User: The target is an N-acetyltransferase from Weissella: MVIREADTLADYAGILAIDEVVWNDTNAPVAMQKWSDASSFKAAMTAEGRRHGVAVDENNAVLGYVEFSSRFPSHRYKWDIGLGVAPAAQGQGVGGQLLAWLQELARQEKMHKITLRVLGTNPKAMHLYKRAGFKQVGELKDEFYLDGHFVDDYLMDWFVD

The starting minibinder is: MKPFIILIFNARNLRDGESSYGDLFVFDADDQDSYEKVDVLVRLEKIDGKEYFEFEYEGKKYRRLKTEPVISKI

Predicted structure:
Amino acid sequence: MVIREADTLADYAGILAIDEVVWNDTNAPVAMQKWSDASSFKAAMTAEGRRHGVAVDENNAVLGYVEFSSRFPSHRYKWDIGLGVAPAAQGQGVGGQLLAWLQELARQEKMHKITLRVLGTNPKAMHLYKRAGFKQVGELKDEFYLDGHFVDDYLMDWFVD
Amino acid sequence: MKPFIILIFNARNLRDGESSYGDLFVFDADDQDSYEKVDVLVRLEKIDGKEYFEFEYEGKKYRRLKTEPVISKI
């Protein structure tokens, strides 16, 4: 397994394929834009400054990804991130390795911190982030209405040292 | 030199025995910026309690677990 920044159209097609199987009405509170063309997806990510790390196996399969970006000029030293791991690759440390790769990249690029949001209905992801050294810094009670009930959203930070 | 195949398919409303079209990306393993995009009819099939996507490409049948995003080299 190799972890690197996404580069090829196959990398971006692999990210899209993970998105098609990972996100649903119970865990994706914001509608995701659908992409049927890896070329258009890559072009849009480049134009928006949205970068990706990918975990790739020996057969070129993307096992997981981390998306990271600075949303505004005032966020120049902060990355907001999202993480997706293919269901068949879950429980194998892929998410933890992607986070470790990104934390090292953040040191190299002299970032100040990484921030993320995680739903209260996702205790496995919260555990993963806590193990990676992220700390909860906020709670947004009843932030989303999903699958017939209100769901809390949590804000977590990790500061580059 | 064998191709590898990525199926992008929304299975959200598909039930056992149902079919819908998906996008098949066929990449050259040695040139991952070169691909053919093909529409394929994808059937969801439940076998021994597991859900699979089944389709045909160039006269050959492929089967993928619903939980796997990529079909490896064959």

Advisor: All structures and binding changes discussed here are computed predictions, with no measurement to confirm them.

User: Suppose someone swapped Q32T and S72N into the binder. Would that be an upgrade for binding?

Advisor: No, the prediction is more of a wash. Both loop edits exchange one small or medium polar side chain for another. Neither the start nor the mutant has a reliably placed complex, so there are no contacts to compare. The start remains the template.

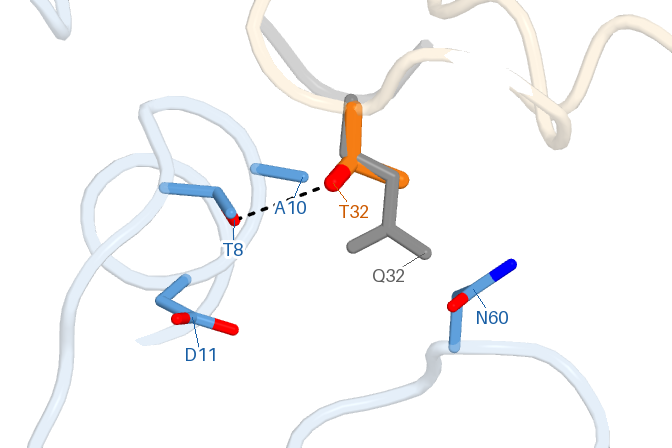
Q32T is shown near target Thr8, Ala10, Asp11 and Asn60, with the old side chain gray, the new one orange and target residues blue. These views use one predicted model apiece and draw its polar contacts as dashes; the text counts only contacts that most of the models share.

User: Should I expect F9Y and D33N to boost binding?

Advisor: Yes, a boost is predicted, and the binder now takes a defined position. Its loop residue Asn33 rests against target Thr8 and hydrogen-bonds to the backbone of target Leu9. Unlike aspartate, asparagine can donate a hydrogen bond, which may help. Binder Tyr9 makes no consistent contact, though neither edit is tested alone. This mutant becomes the template.

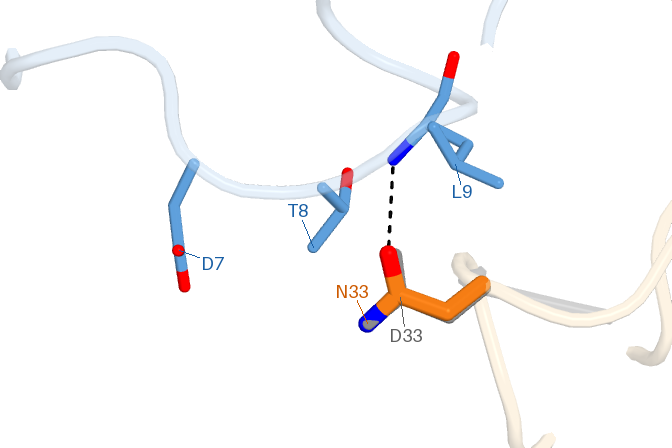
D33N is shown with target Asp7, Thr8 and Leu9.

User: If you tried K37L and P69L, what outcome for binding would you anticipate?

Advisor: A large predicted decline. In the template, the binder's strand residue Lys37 hydrogen-bonds to the backbone of target Ser36, while loop residue Pro69 nestles against target Ala17, Val21 and Ala86. Leucine can neither form that side-chain bond nor stiffen a loop as proline does. Either loss could explain why the mutant's placement becomes uncertain.

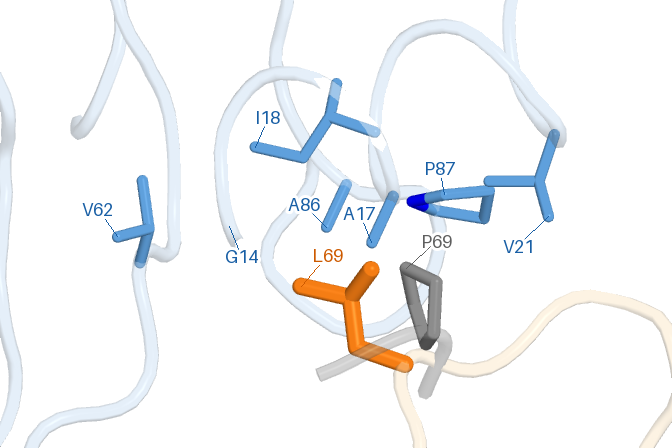
P69L is shown with target Ala17, Ile18, Val21 and Ala86.

User: Would swapping in F25H and F27M be an upgrade?

Advisor: No, a steep downgrade in predicted binding, with no trustworthy docking left. Both phenylalanines lie on the binder's second strand. Phe25 covers target Ala13 and Asp37, and Phe27 covers target Leu9, Ala10 and Ala13. Broad, nonpolar rings probably suit this alanine-rich helix better than polar histidine or flexible methionine.

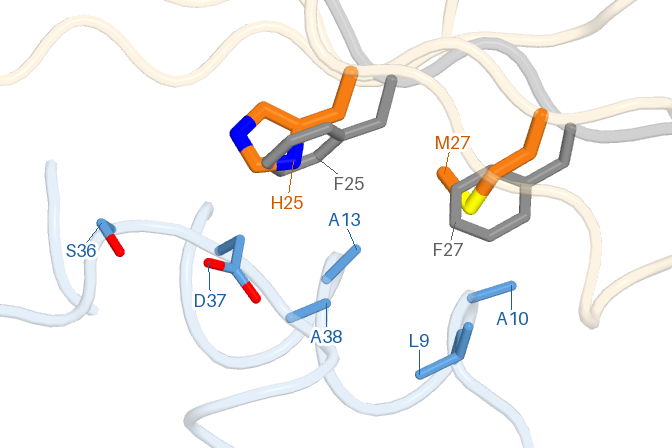
F25H and F27M are shown with target Leu9, Ala10, Ala13 and Asp37.

User: Should I expect a boost from F25N and N33L?

Advisor: No, expect a sharp decline. Asparagine at binder position 25 gives up the ring lying over target Ala13 and Asp37. Leucine at 33 lacks the amide that bonds to the target's Leu9 backbone. The model no longer settles on an arrangement, and either edit could be responsible.

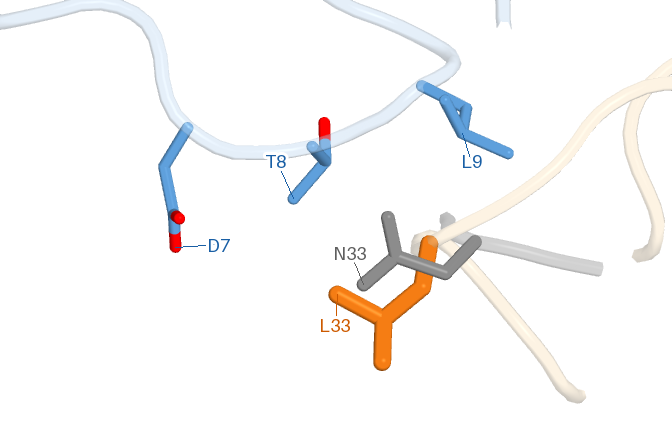
N33L is shown with target Asp7, Thr8 and Leu9, with the mutant laid onto the template's pose.

User: What would you anticipate from I6R, N10P and P69A?

Advisor: Much weaker predicted binding, with the complex poorly defined. Binder Ile6, on the first strand, only grazes target Ala17, and loop residue Asn10 only grazes target Glu20 and Lys34. Pro69 has the firmer hold, on target Ala17, Val21 and Ala86. Losing it may matter, but so may a new charge beside a nonpolar surface or a proline constraining the loop at 10.

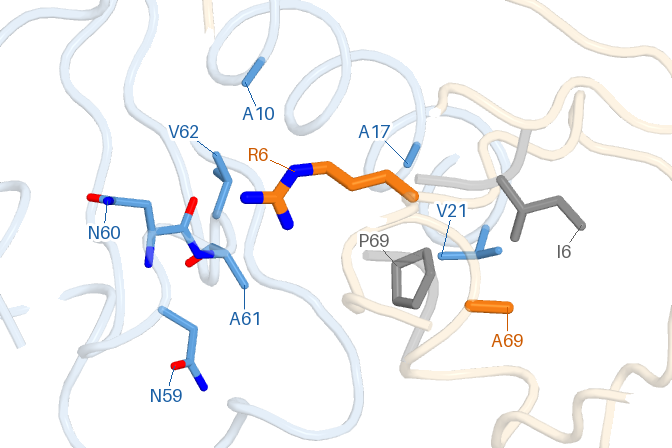
I6R and P69A are shown with target Ala10, Ala17, Val21 and Asn60, with the mutant laid onto the template's pose.

User: Suppose someone swapped in M1K and Y35L. Is that an upgrade?

Advisor: No, it is modelled as a major downgrade, and the binder's position becomes unclear. Its Met1 has no lasting contact to lose. Its loop residue Tyr35, however, leans on target Leu9 and hydrogen-bonds to target Asp37. Leucine stays hydrophobic but offers no hydroxyl, making Y35L the likelier cause.

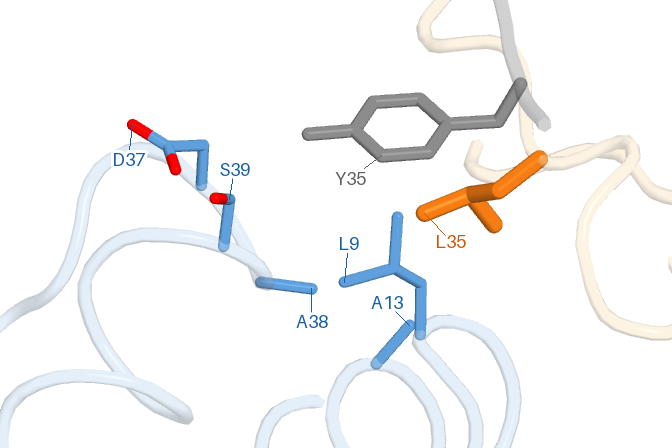
Y35L is shown with target Leu9, Asp37, Ala38 and Ser39.

User: Should I expect Y35Q and P69V to boost binding?

Advisor: No, expect a large drop, again without a dependable pose. Glutamine at binder position 35 can hydrogen-bond, but has no ring to set against target Leu9. Valine at 69 is nonpolar like the target's Ala17 and Val21, but lacks proline's shape and rigidity. Each keeps only part of the original chemistry, and their effects can't be separated.

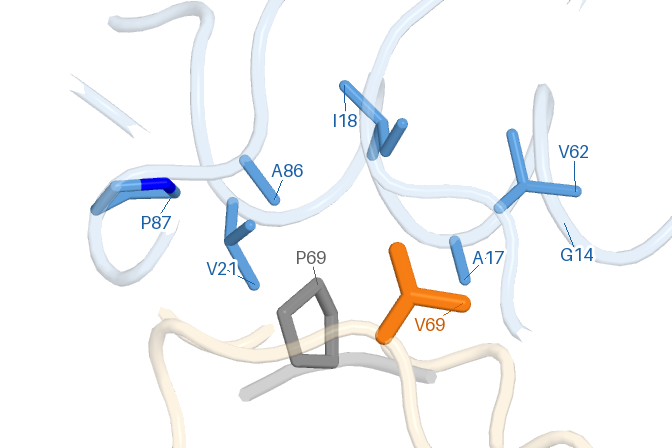
P69V is shown with target Ala17, Ile18, Val21 and Ala86.

User: If you tried P3K and E68S, what would you anticipate?

Advisor: An improvement in predicted binding, so this mutant becomes the template. Binder position 3, on the first strand, stays clear of the target before and after. In the loop, Glu68 skims target Ala88, and Ser68 skims both Ala88 and Val21.

Elsewhere, binder Phe4 meets target Asn60, the Tyr9 backbone bonds to target Glu20, and Tyr35 bonds to the target's Ala38 backbone. Binder Arg12, Gln32 and Thr67 lose their packing with target Asn24, Asn60 and Ala88, respectively. Removing a proline from a strand may help the binder settle, but that is an inference.

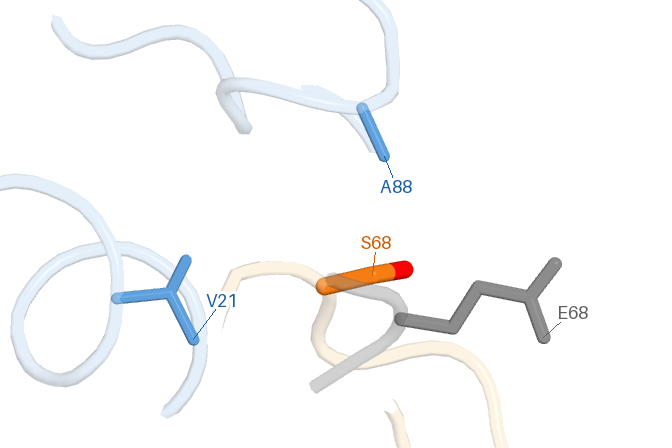
E68S is shown with target Val21 and Ala88.

User: Would I8A and S72E be an upgrade?

Advisor: Yes, a predicted upgrade, and both edits join the template. Binder loop residue Ile8 presses against target Leu16 and Ala17, whereas Ala8 just brushes them. Position 72 stays off the interface. Binder Ile6 gains contact with target Gly14, and Asn10 with target Glu20. Meanwhile, Glu20 loses its bonds to binder Tyr9 and Arg64, and binder Pro69 leaves target Ala17. A smaller residue may let the binder reseat on the helix, though these mixed changes don't clearly explain the gain.

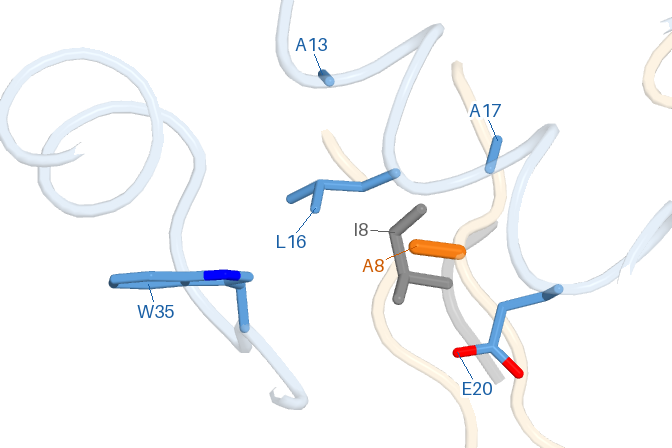
I8A is shown with target Leu16, Ala17 and Glu20.

User: Should I expect a boost from I6L, D23N and D31N?

Advisor: Yes, a boost is likely by the predictions, and this is the new template. Binder Ile6 lies on target Ala13 and Gly14, but Leu6 only lightly meets Ala17 and Glu20. Neighboring binder Ile5 takes over, covering target Ala10, Ala13 and Gly14, while Phe4 and Asn10 lose contacts.

Binder position 23 still grazes target Ser36, and 31 stays out of contact. Removing their negative charges may suit this acidic target, but no edit can be credited individually.

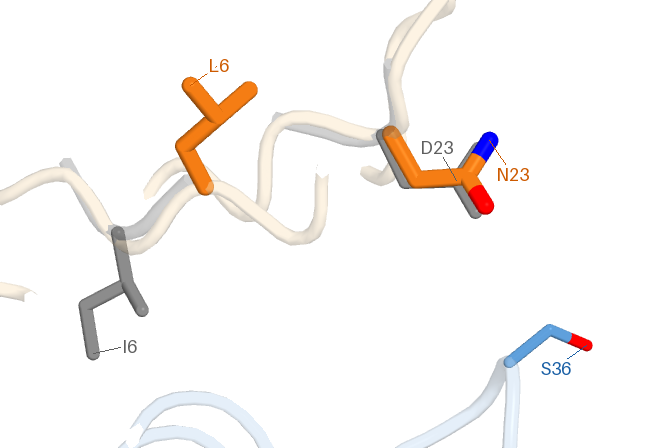
I6L and D23N are shown with target Ser36, with the old binder laid onto the new pose.

User: What outcome would you anticipate from L7F and S68M?

Advisor: A large decline in modelled binding. On the binder's first strand, Phe7 keeps leucine's contacts with target Leu16 and Ala17 and adds Glu20. Met68 sits against target Ala88 and Ala89, where serine only skimmed Val21 and Ala88. Yet binder Ile5, Tyr9 and Arg12 lose their packing with target Gly14, Lys34 and Glu20, respectively. The added bulk may displace neighboring contacts.

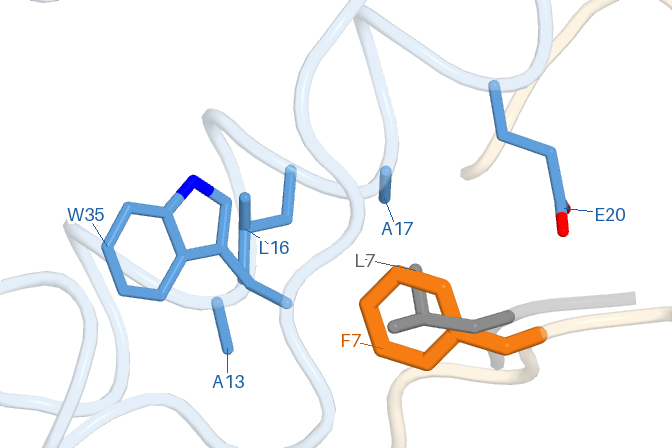
L7F is shown with target Leu16, Ala17 and Glu20.

User: Suppose someone swapped in A8L and Y9N. Would binding get an upgrade?

Advisor: No, the prediction is a severe downgrade. Binder position 8 keeps its backbone hydrogen bond to target Glu20. Asn9 adds another, but gives up the ring that Tyr9 lays against target Glu20 and Lys34. Although binder Leu7 now reaches Glu20, Arg12 and Arg64 both lose their salt bridges to it. Backbone bonding apparently can't replace the aromatic contact and charge pairing.

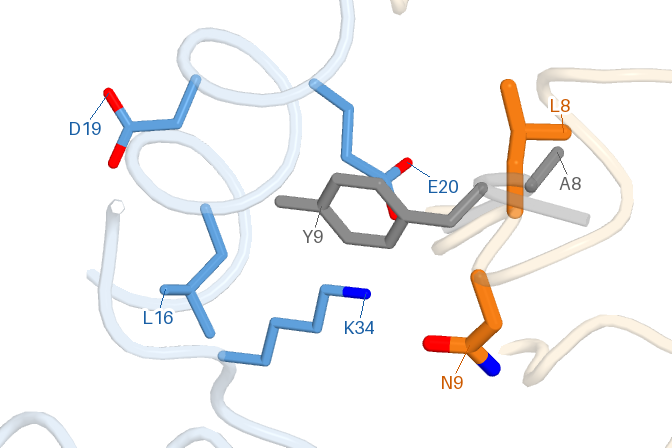
A8L and Y9N are shown with target Leu16, Glu20 and Lys34.

User: Should I expect F27L and S68D to boost binding?

Advisor: No, expect a steep fall, with no clear docking. Like methionine earlier, leucine at binder position 27 may cover target Leu9, Ala10 and Ala13 less well than a flat ring. Asp68 also puts a charge where serine brushes the target's nonpolar Val21 and Ala88, so both edits are suspects.

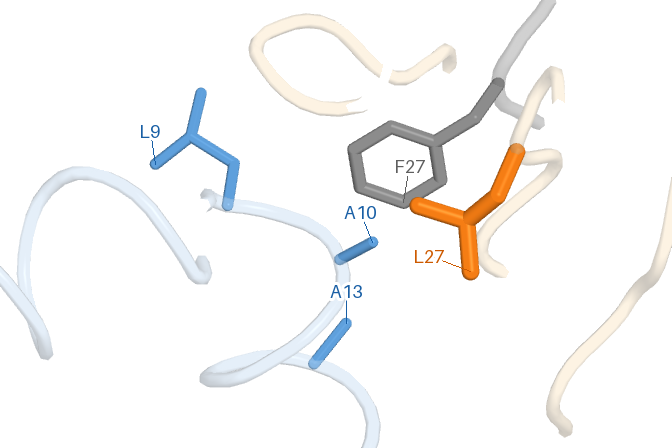
F27L is shown with target Leu9, Ala10 and Ala13.

User: If you tried F4L and D28S, what would you anticipate?

Advisor: A predicted improvement, and the template takes both edits. Neither binder position, 4 on the first strand or 28 in a loop, touches the target consistently before or after. Binder Lys3 newly rests against target Ala10. Shedding another negative charge could help, but the contacts explain little here.

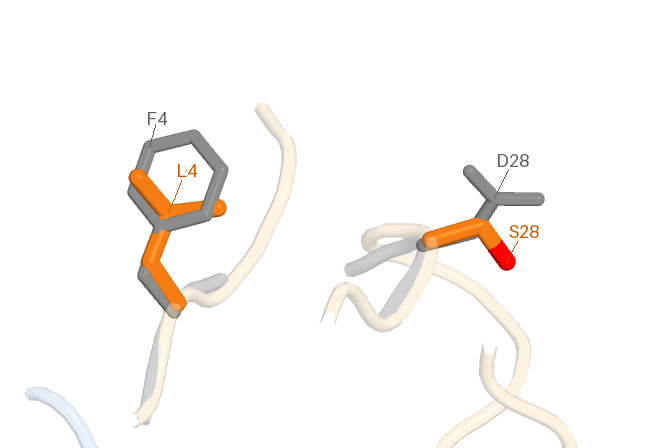
F4L and D28S are shown with no target residue close enough to draw.

User: Would Y35G and T67L be an upgrade?

Advisor: No, a heavy downgrade is predicted, and the pose becomes unreliable. By now binder Tyr35 lies against target Leu9 and Ala38, and hydrogen-bonds to Asp37, Ser39 and the backbone of Ala38 and Ser39. Glycine removes that whole side chain. Binder loop residue Thr67 touches target Pro87 and pairs backbone to backbone with Ala88. Leucine could keep that bond in principle, but its bulk might shift the loop.

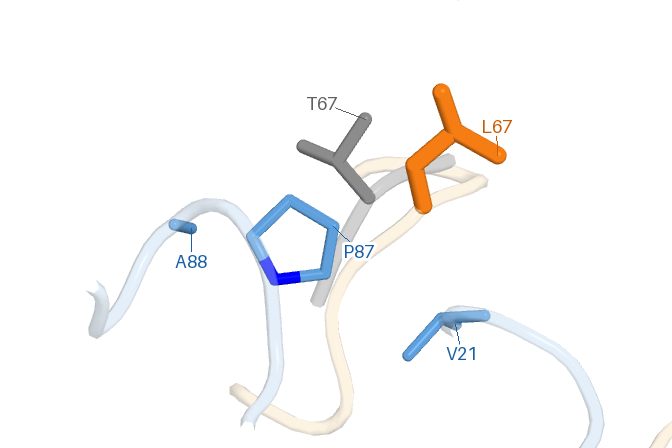
T67L is shown with target Val21, Pro87 and Ala88, with the mutant laid onto the template's pose.

User: Should I expect a boost from F25G and Y35H?

Advisor: No, expect a large decline, with the binder's placement in doubt. Glycine at binder position 25 leaves nothing to cover target Ala13 and Asp37. Histidine at 35 is aromatic and polar, but probably too short to reproduce tyrosine's bonds around target Asp37, Ala38 and Ser39.

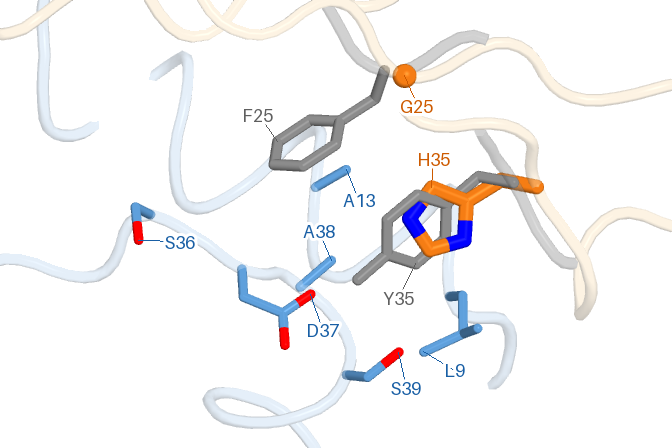
F25G and Y35H are shown with target Leu9, Ala13, Asp37, Ala38 and Ser39.

User: Which design comes out best overall?

Advisor: The template completed by F4L and D28S, which also carries P3K, I6L, I8A, F9Y, D23N, D31N, D33N, E68S and S72E. It is predicted to bind far better than the start, through a confidently modelled interface.

Its sequence is: MKKLILLAYNARNLRDGESSYGNLFVFSADNQNSYEKVDVLVRLEKIDGKEYFEFEYEGKKYRRLKTSPVIEKI

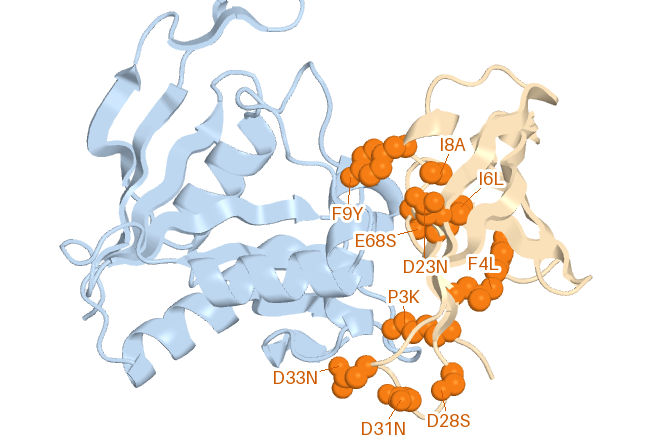
The final complex is shown with the target pale blue, the binder pale orange and side chains that differ from the start as orange spheres.

User: What does this target want from a binder?

Advisor: The predictions favor nonpolar cover along the target helix from Leu9 to Ile18. The binder supplies it with aromatic Phe25 and Phe27, aliphatic Ile5 and Leu7, and rigid Pro69.

Around that patch, they favor well-placed polar groups. Binder Tyr35 offers a ring to target Leu9 and a hydroxyl to the Asp37 to Ser39 stretch. Binder Gln32 and Asn33 bond to the target backbone around Leu9, Lys37 to that of Ser36, Lys3 to that of Asn60, and Thr67 to that of Ala88. Target Glu20 is met by positively charged Arg12 and Arg64, the Tyr9 ring and the Ala8 backbone.

Since edits always come in combination, the lessons for single positions are inferences. The predictions lean toward small residues at binder positions 8 and 68 and fewer aspartates. They argue against extra bulk at 7 or 67, and most consistently against replacing Phe25, Phe27, Tyr35 or Pro69.